The target is a fimbrial protein from Pantoea: MNLLEFVSKAGVFCILLSSASAMAFESQITVNAEIDPDYGMLTAQGTPLPQSIDMTYIPSVGLKTWEQDVTFYTNINNTNMVLSLKDDAVITDPSSLNSINLNVSVNGQTITKSGTTFNWAKVFPKGIGRGATLPMTISQDTSKSPVSNIKSAGKYSGTVTLVITKGTSPSTPT

The starting nanobody, numbered sequentially along its chain, is: DVQLQASGGGSVQAGGSLRLSCVASQNISDFVSMGWYRQVPGSQRERVALINPESTSYAGSVEGRFTISRDNAKNSIYLQMNNLKPEDSAVYYCRAYFYDSYWGQGTQVTVSS

Co-folded model of the target and the binder:
Amino acid sequence: MNLLEFVSKAGVFCILLSSASAMAFESQITVNAEIDPDYGMLTAQGTPLPQSIDMTYIPSVGLKTWEQDVTFYTNINNTNMVLSLKDDAVITDPSSLNSINLNVSVNGQTITKSGTTFNWAKVFPKGIGRGATLPMTISQDTSKSPVSNIKSAGKYSGTVTLVITKGTSPSTPT
Amino acid sequence: DVQLQASGGGSVQAGGSLRLSCVASQNISDFVSMGWYRQVPGSQRERVALINPESTSYAGSVEGRFTISRDNAKNSIYLQMNNLKPEDSAVYYCRAYFYDSYWGQGTQVTVSS
């Protein structure tokens, strides 16, 4: 067998590329945070959140939920924390134009572009500094992207950007 | 230290129901949230349900079949599990979130086909 036959079969290169890559489901979600200077966000272990995650596809189940316990930090007293998304959480396969909607949740509360207020006394029970441990998830939004609509193959990517801002002050305790 | 005592596991046929209970050693209103997790041997624990005063949330695999609830007067949370399937078989743990997080001892649920 000579190299000329292999090279002259450039169509074989195209076929190999399409058949190999198209049979796998891949996801890569970029996780960003735009944090008010008076706040911080770390994992419950005190490390930065991963900047890139994947969500494994499980046939007939859908995307496996990504879970991470987090801790917020604050330098300001008696001020509720607001979490929002910069944009809708969506991953897209540009080759098929299919999209999967994601749900971002902190402490069981869905985070959207309109924002969710977290009560100061609950999140920061010891005041300024490290807050309580809160569960965070990124999951498939099955109401908008049902499991039955998910193709078993494709390369999906997208960005989830959390925005952390100051809210109102709660009622002053006396 | 916070102590959590889970109970109510057992064996049941597919389609059956069980109710799990978890009693805390302190006022559960002090926690940011509480939840139920489950673990199949060889796998990591996975969240099944979470509850706090503002909301409840569920893993997709149990939504519509499982209901989490709380009773502040009894310092307890519950997991009502209906229409059980063999894949629901696991050790179930309750968990509480406060400054740190705390785990209860597991209770075995076994669903036979």
């Amino acid at each position: 067998m000579n190299l000329l036959e292999f090279v002259s079969k450039a169509g074989v290169f195209c076929i190999l590329l399409s058949s190999a890559s198209a049979m796998a489901f891949e996801s890569q979600i970029t996780v960003n945070a735009e944090i008010d200077p008076d706040y911080g966000m770390l994992t419950a272990q005190g490390t930065p959140l991963p900047q890139s995650i994947d969500m494994t596809y499980i046939p007939s189940v859908g995307l496996k939920t990504w879970e991470q316990d987090v801790t917020f930090y604050t330098n300001i007293n008696n001020t509720n924390m607001v979490l929002s998304l910069k944009d809708d959480a969506v991953i897209t396969d540009p080759s098929s134009l299919n999209s999967i909607n994601l749900n971002v949740s902190v402490n069981g509360q869905t985070i959207t572009k309109s924002g969710t207020t977290f009560n100061w006394a609950k999140v920061f029970p010891k005041g300024i500094g490290r807050g309580a441990t809160l569960p965070m998830t990124i999951s498939q939004d099955t109401s908008k992207s049902p499991v039955s609509n998910i193709k078993s193959a494709g390369k999906y990517s997208g960005t989830v950007t959390l925005v952390i801002t100051k809210g109102t002050s709660p009622s002053t305790p006396t | 230290d916070v102590q959590l005592q889970a109970s109510g596991g057992g064996s049941v046929q597919a389609g059956g129901s069980l109710r799990l209970s978890c009693v805390a050693s302190q006022n559960i209103s002090d926690f940011v949230s509480m939840g139920w997790y489950r673990q199949v041997p060889g796998s990591q624990r996975e969240r099944v349900a979470l509850i706090n005063p503002e909301s409840t949330s569920y893993a997709g695999s149990v939504e519509g079949r499982f209901t989490i609830s709380r009773d502040n007067a009894k310092n307890s949370i519950y997991l009502q599990m209906n229409n059980l399937k063999p894949e629901d078989s696991a050790v179930y743990y309750c968990r509480a979130y406060f400054y740190d997080s705390y785990w209860g001892q597991g209770t075995q649920v076994t669903v036979s086909s």

All structures and binding effects described here are computational predictions, not laboratory measurements.

## Mutant 1

The binder's Leu50 is changed to Gln and Arg95 to Ile, and computed binding falls far below that of the starting design, the initial reference. Leu50 in CDR2 rests against target Asn107 and Pro135, while Arg95 in CDR3 forms a salt bridge with target Asp69. The mutant cannot be placed reliably, perhaps because it loses both a nonpolar contact and a complementary charge.

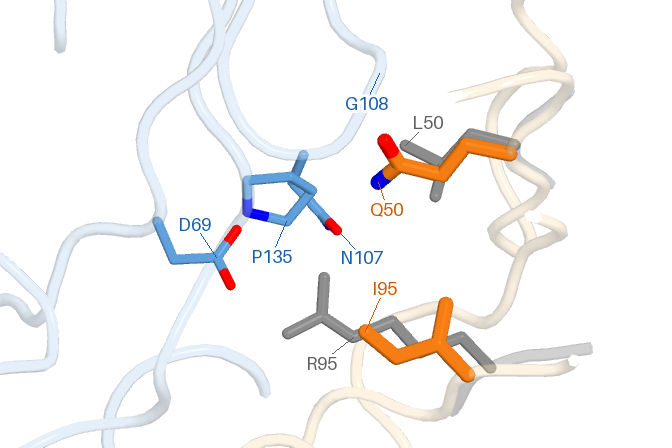
Leu50 to Gln and Arg95 to Ile, with old side chains gray, new ones orange, and target Asp69, Asn107 and Pro135 blue. The close-ups each come from a single predicted structure, whose polar contacts are dashed; the text follows the consensus of the predictions, so the two can differ.

## Mutant 2

With Tyr99 to Ser and Asp100 to Ser in CDR3, computed binding goes down sharply. Tyr99 lies against target Lys126, Arg130 and Gly131 and pairs its backbone with that of target Thr133, and Asp100 forms a salt bridge with Arg130. Both serines only graze the target, probably being too short to cover this surface.

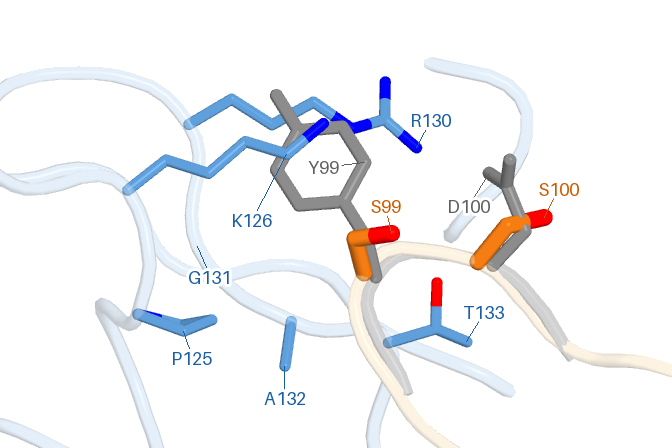
Tyr99 to Ser and Asp100 to Ser, beside target Lys126, Arg130 and Thr133.

## Mutant 3

Combining Tyr97 to Leu with Tyr99 to Trp gives a binder far inferior by the score. In the reference, Tyr97 covers target strand residues Thr133, Leu134 and Pro135, and Tyr99 sits by target Lys126 and Arg130. Both new side chains are hydrophobic, yet no dependable pose emerges, suggesting that shape matters in this part of CDR3.

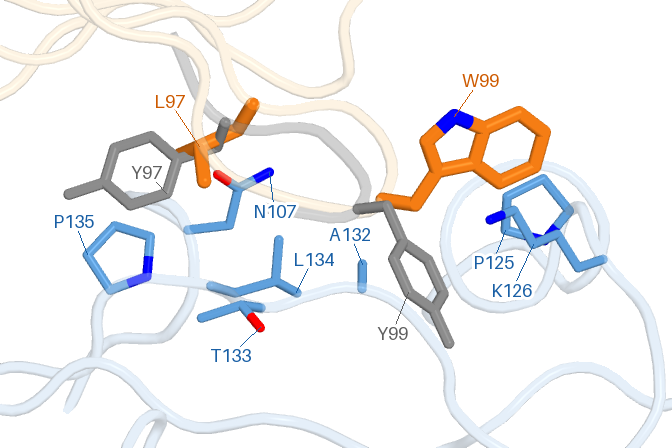
Tyr97 to Leu and Tyr99 to Trp, near target Lys126, Thr133, Leu134 and Pro135.

## Mutant 4

The binder receives Ser57 to Leu, Phe98 to Asp and Asp100 to Trp, and computed binding drops steeply. Originally, Ser57 brushes target Gly108, Phe98 shares a backbone hydrogen bond with target Thr133, and Asp100 pairs with target Arg130. The mutant's placement is uncertain, so the loss cannot be traced to one replacement.

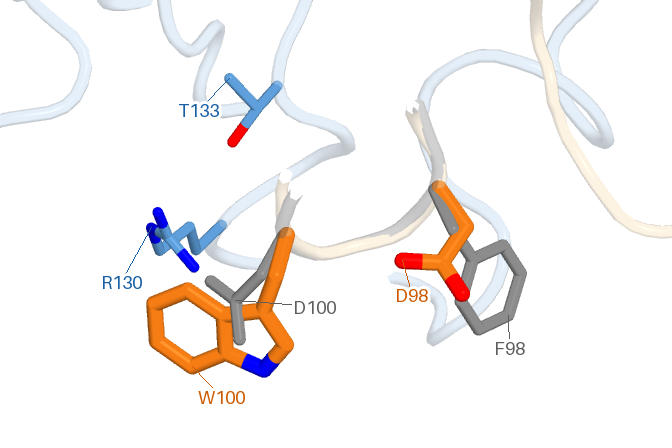
Phe98 to Asp and Asp100 to Trp, with target Arg130 and Thr133.

## Mutant 5

Phe31 to Met in CDR1, with Tyr99 to Arg in CDR3, is far inferior by the score. Phe31 only skims target Lys122, and Met31 finds no stable contact. Arg99 still reaches target Lys126 and Arg130, but its positive charge close to Arg130 is plausibly repulsive. Elsewhere, binder Tyr37 gains a hydrogen bond to target Glu67, and binder Tyr97 loses its packing against target Thr133.

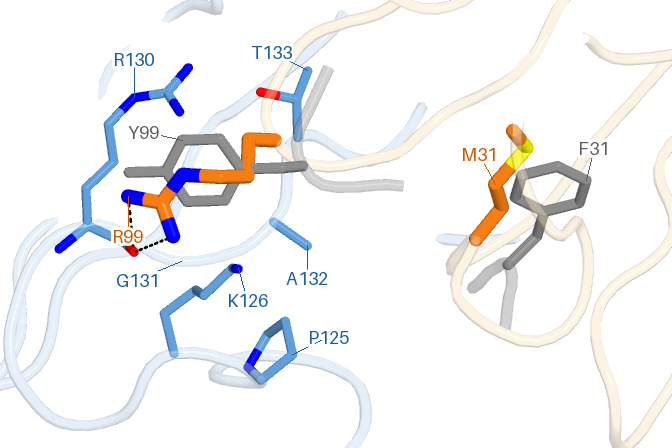
Tyr99 to Arg and Phe31 to Met, with target Lys126, Arg130 and Thr133.

## Mutant 6

When binder Leu50 goes to Ile and Tyr99 to Trp, computed binding goes down by a wide margin. Leucine's packing against target Asn107 and Pro135 dwindles to a faint touch on Pro135. Trp99 keeps the backbone hydrogen bonds and trades target Gly131 for Pro125. Either isoleucine's different branching or the larger ring could be responsible.

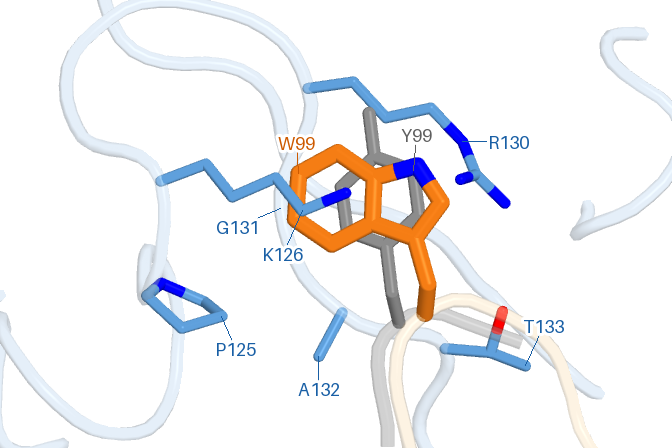
Tyr99 to Trp, among target Pro125, Lys126, Arg130 and Thr133.

## Mutant 7

Ser33 to Tyr, Tyr97 to Ile and Ser101 to Thr leave the binder far inferior by the score. Ser33 in CDR1 normally hydrogen bonds to target Asn107, Tyr97 lies along target Thr133 to Pro135, and Ser101 just reaches Thr133. No trustworthy complex is predicted. Crowding at position 33 and loss of the flat ring at 97 are possible causes.

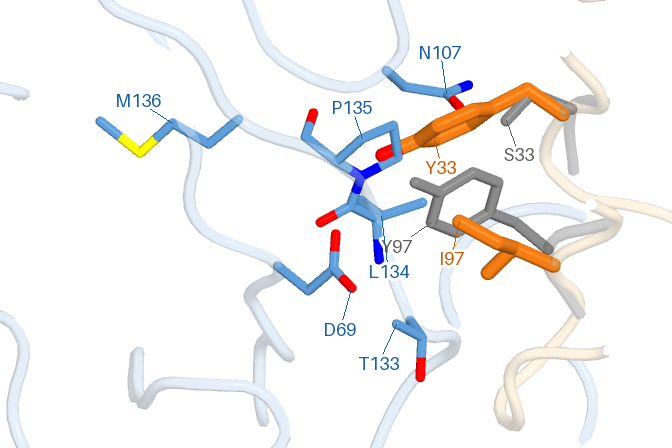
Ser33 to Tyr and Tyr97 to Ile, superimposed on the reference pose near target Asn107, Leu134 and Pro135.

## Mutant 8

Computed binding goes down greatly with the binder replacements Ser33 to Trp and Leu50 to Ile. Both original residues meet target Asn107, the serine by a hydrogen bond and the leucine by packing. The mutant has no reliable pose to inspect, but a bulky indole may not fit where a small hydroxyl does.

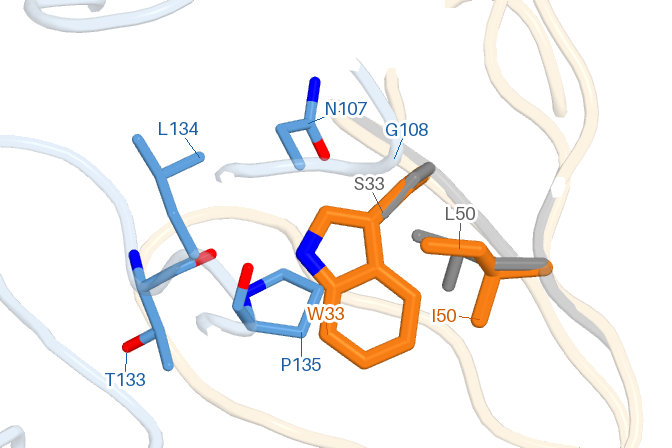
Ser33 to Trp and Leu50 to Ile, overlaid on the reference pose by target Asn107, Gly108 and Pro135.

## Mutant 9

The binder carrying Phe31 to Leu and Tyr97 to Arg is much inferior by the score. Phe31 has only marginal contact with target Lys122, whereas Tyr97 spans target Thr133 to Pro135. Losing the tyrosine seems the likelier cause, although the pose is unresolved and the two effects cannot be separated.

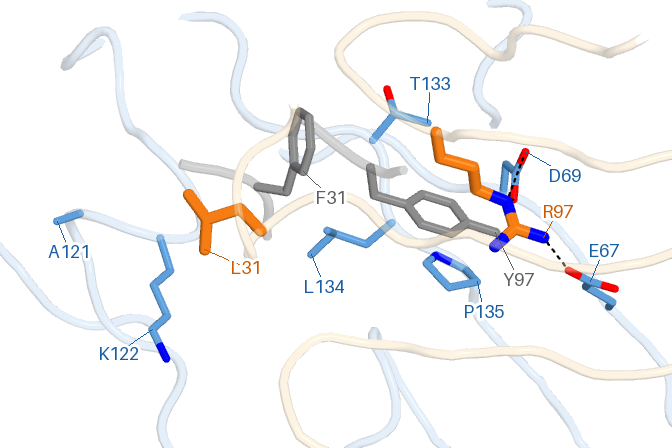
Phe31 to Leu and Tyr97 to Arg, with target Asp69, Lys122, Leu134 and Pro135.

## Mutant 10

With Ser55 to Thr in CDR2 and Phe98 to Tyr in CDR3, computed binding goes up. Ser55 hovers at the target loop from Asn107 to Gln109, while threonine, with its extra methyl, settles against Gly108. Tyr98 retains the backbone bond to target Thr133 and adds contact with target Pro125. These small additions appear to extend the existing fit, and both enter the new reference.

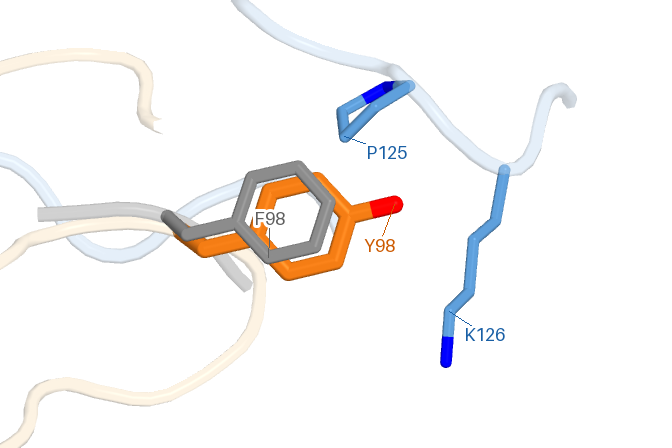
Phe98 to Tyr, next to target Pro125 and Lys126.

## Mutant 11

Changing binder Leu50 to Val and Tyr97 to Val sends computed binding far below the new reference. Both original side chains contact target Pro135, with Leu50 also on target Asn107 and Tyr97 on target Thr133 and Leu134. The short valines probably cannot reach as far, and no convincing pose is found.

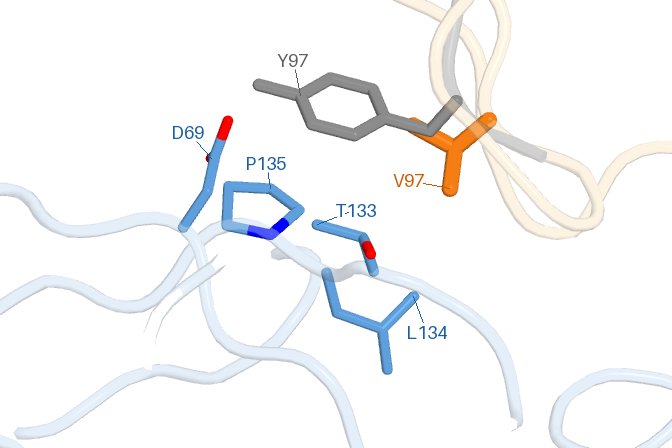
Tyr97 to Val, facing target Asp69, Thr133, Leu134 and Pro135.

## Mutant 12

Ser57 to Thr in CDR2, together with Ser101 to Ala in CDR3, is superior by the score. Two glancing contacts become closer packing, Thr57 against target Gly108 and Ala101 against target Thr133. Binder Tyr97 also comes to rest on target Asp69. Slightly less polar side chains may suit these sites, and both replacements are carried forward.

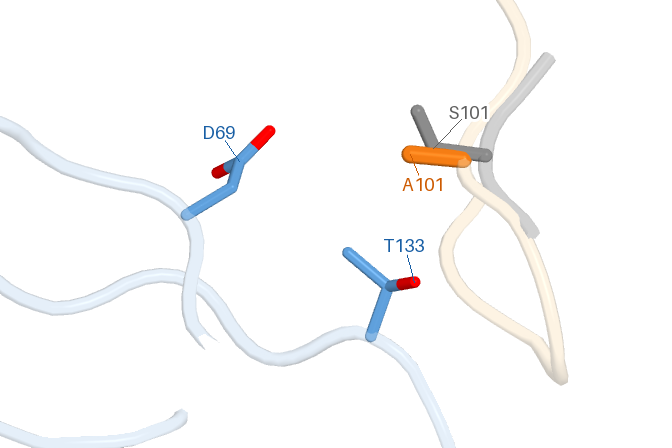
Ser101 to Ala, with target Asp69 and Thr133.

## Mutant 13

After Tyr97 to Arg and Asp100 to Glu in CDR3, computed binding goes down. Arg97 turns tyrosine's hydrogen bond with target Asp69 into a salt bridge but gives up target Leu134. Glu100, though still acidic, loses the bridge to target Arg130. Binder Val32 and Tyr37 gain contacts, while backbone hydrogen bonds from binder Arg47 to target Glu67 and binder Tyr99 to target Thr133 disappear. The gains apparently do not cover the losses.

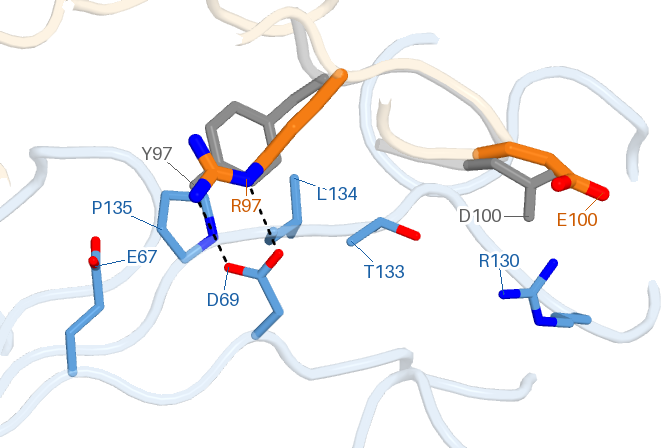
Tyr97 to Arg and Asp100 to Glu, near target Asp69, Arg130 and Leu134.

## Mutant 14

Ser29 to Gly, Tyr97 to His and Asp100 to Val make the binder far inferior by the score. Gly29 gains a backbone hydrogen bond to target Lys122, and His97 preserves most of tyrosine's contacts, but uncharged Val100 cannot form the bridge to target Arg130. As in the previous mutant, binder Tyr37 bonds to target Glu67 while binder Arg47 and Tyr99 lose backbone bonds, which may reflect a less well seated CDR3.

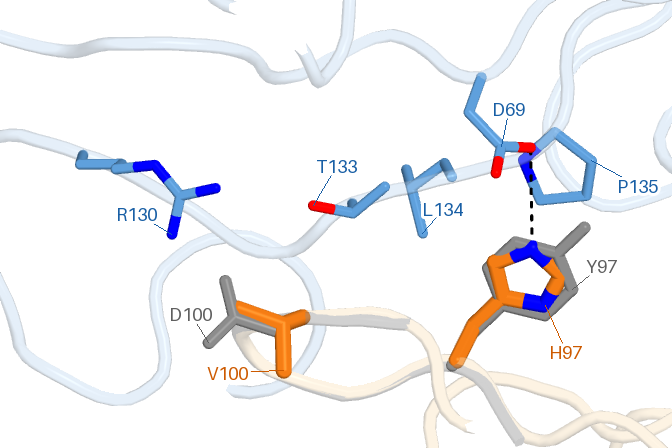
Tyr97 to His and Asp100 to Val, beside target Asp69, Arg130 and Thr133.

## Mutant 15

The binder takes Phe31 to Trp, Asn52 to Gln and Tyr98 to Ile, and computed binding goes up. Where phenylalanine hardly meets target Lys122, Trp31 lies against target Lys122, Val123 and Leu134 and makes a backbone hydrogen bond to target Asn107. Gln52 exchanges a hydrogen bond to the Asn107 backbone for packing against target Asn107 and Gly108. Ile98 loses the backbone bond to target Thr133 and has no lasting contact.

The pose shifts: binder Ser33 reaches target Pro135, and framework Arg47 swaps its backbone bond to target Glu67 for packing and a salt bridge. Binder Val32 and Leu50 come away from target Leu134 and Asn107, respectively. The broad indole plausibly contributes, but its effect is not isolated. All three replacements join the reference.

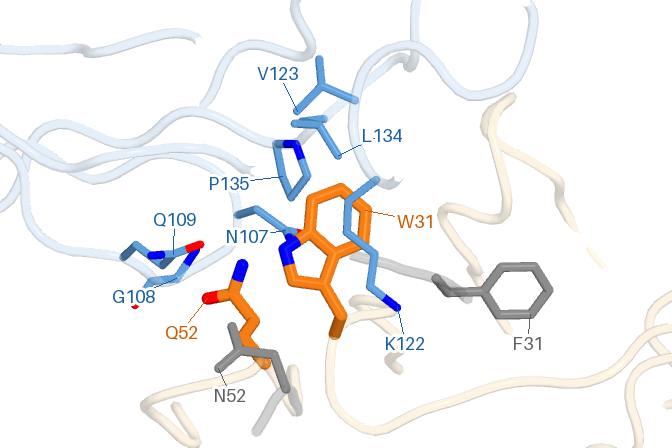
Phe31 to Trp and Asn52 to Gln, with the old binder laid onto the new pose near target Asn107, Gly108, Lys122, Val123 and Leu134.

## Mutant 16

Tyr99 to Phe and Asp100 to Tyr in CDR3 leave computed binding essentially unchanged. Phe99 loses the hydrogen bond to the backbone of target Arg130 but keeps the packing and the backbone pairing with target Thr133. Tyr100 leans on Arg130 in place of the salt bridge. The hydroxyl and the charge thus seem dispensable in this combination, perhaps because the new ring compensates. The reference is retained.

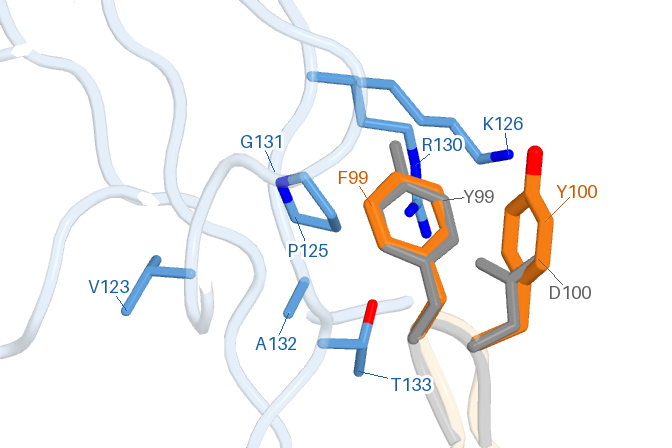
Tyr99 to Phe and Asp100 to Tyr, among target Pro125, Lys126, Arg130 and Thr133.

## Mutant 17

With Trp31 to Leu and Ser33 to Phe in CDR1, computed binding goes down steeply. Trp31 covers target Lys122, Val123 and Leu134, and Ser33 bonds to target Asn107 while touching target Pro135. The mutant's position cannot be established, but leucine offers less surface, and phenylalanine lacks the hydroxyl and may crowd the site.

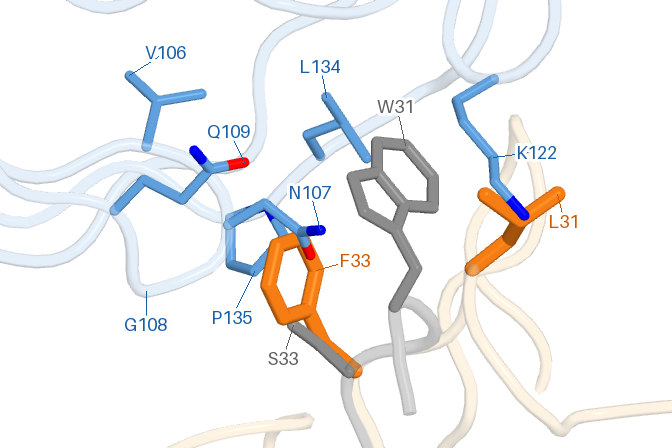
Trp31 to Leu and Ser33 to Phe, placed on the reference pose by target Asn107, Lys122, Leu134 and Pro135.

## Final design and target preferences

Mutant 15 is the best design, far superior to the start by the score, and its interface is confidently predicted. It carries Phe31 to Trp, Asn52 to Gln, Ser55 to Thr, Ser57 to Thr, Phe98 to Ile and Ser101 to Ala.

Its sequence is: DVQLQASGGGSVQAGGSLRLSCVASQNISDWVSMGWYRQVPGSQRERVALIQPETTTYAGSVEGRFTISRDNAKNSIYLQMNNLKPEDSAVYYCRAYIYDAYWGQGTQVTVSS

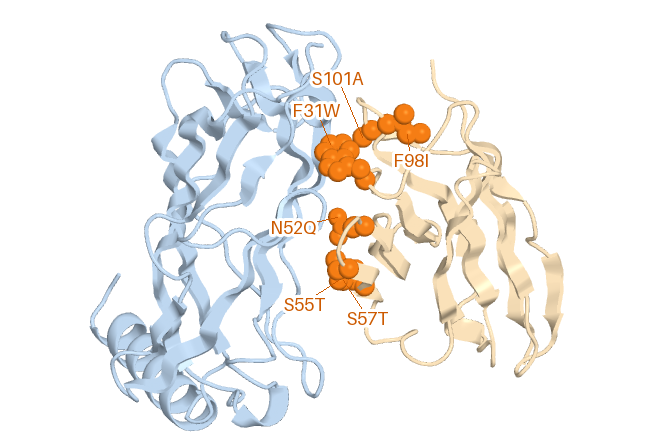
The final complex, with the target pale blue, the binder pale orange and side chains that differ from the start as orange spheres.

Because every mutant combines replacements, preferences at single positions are inferences. The predictions favor a CDR3 with tyrosine at 97 against target Asp69, Leu134 and Pro135, and tyrosine or phenylalanine at 99, its backbone paired with target Thr133. Binder Arg47 and Arg95 complement target Glu67 and Asp69, and position 100 engages target Arg130 through aspartate or, alongside Phe99, tyrosine.

In the other loops, they favor tryptophan at 31 over target Lys122, Val123 and Leu134, a small hydrogen bonding serine at 33, retained leucine at 50, and Gln52 and Thr55 against the target loop around Gly108. They disfavor combinations that put a bulky ring at 33, replace Leu50 or Tyr97, shrink 99 or give it a positive charge, or leave 100 without a hold on target Arg130.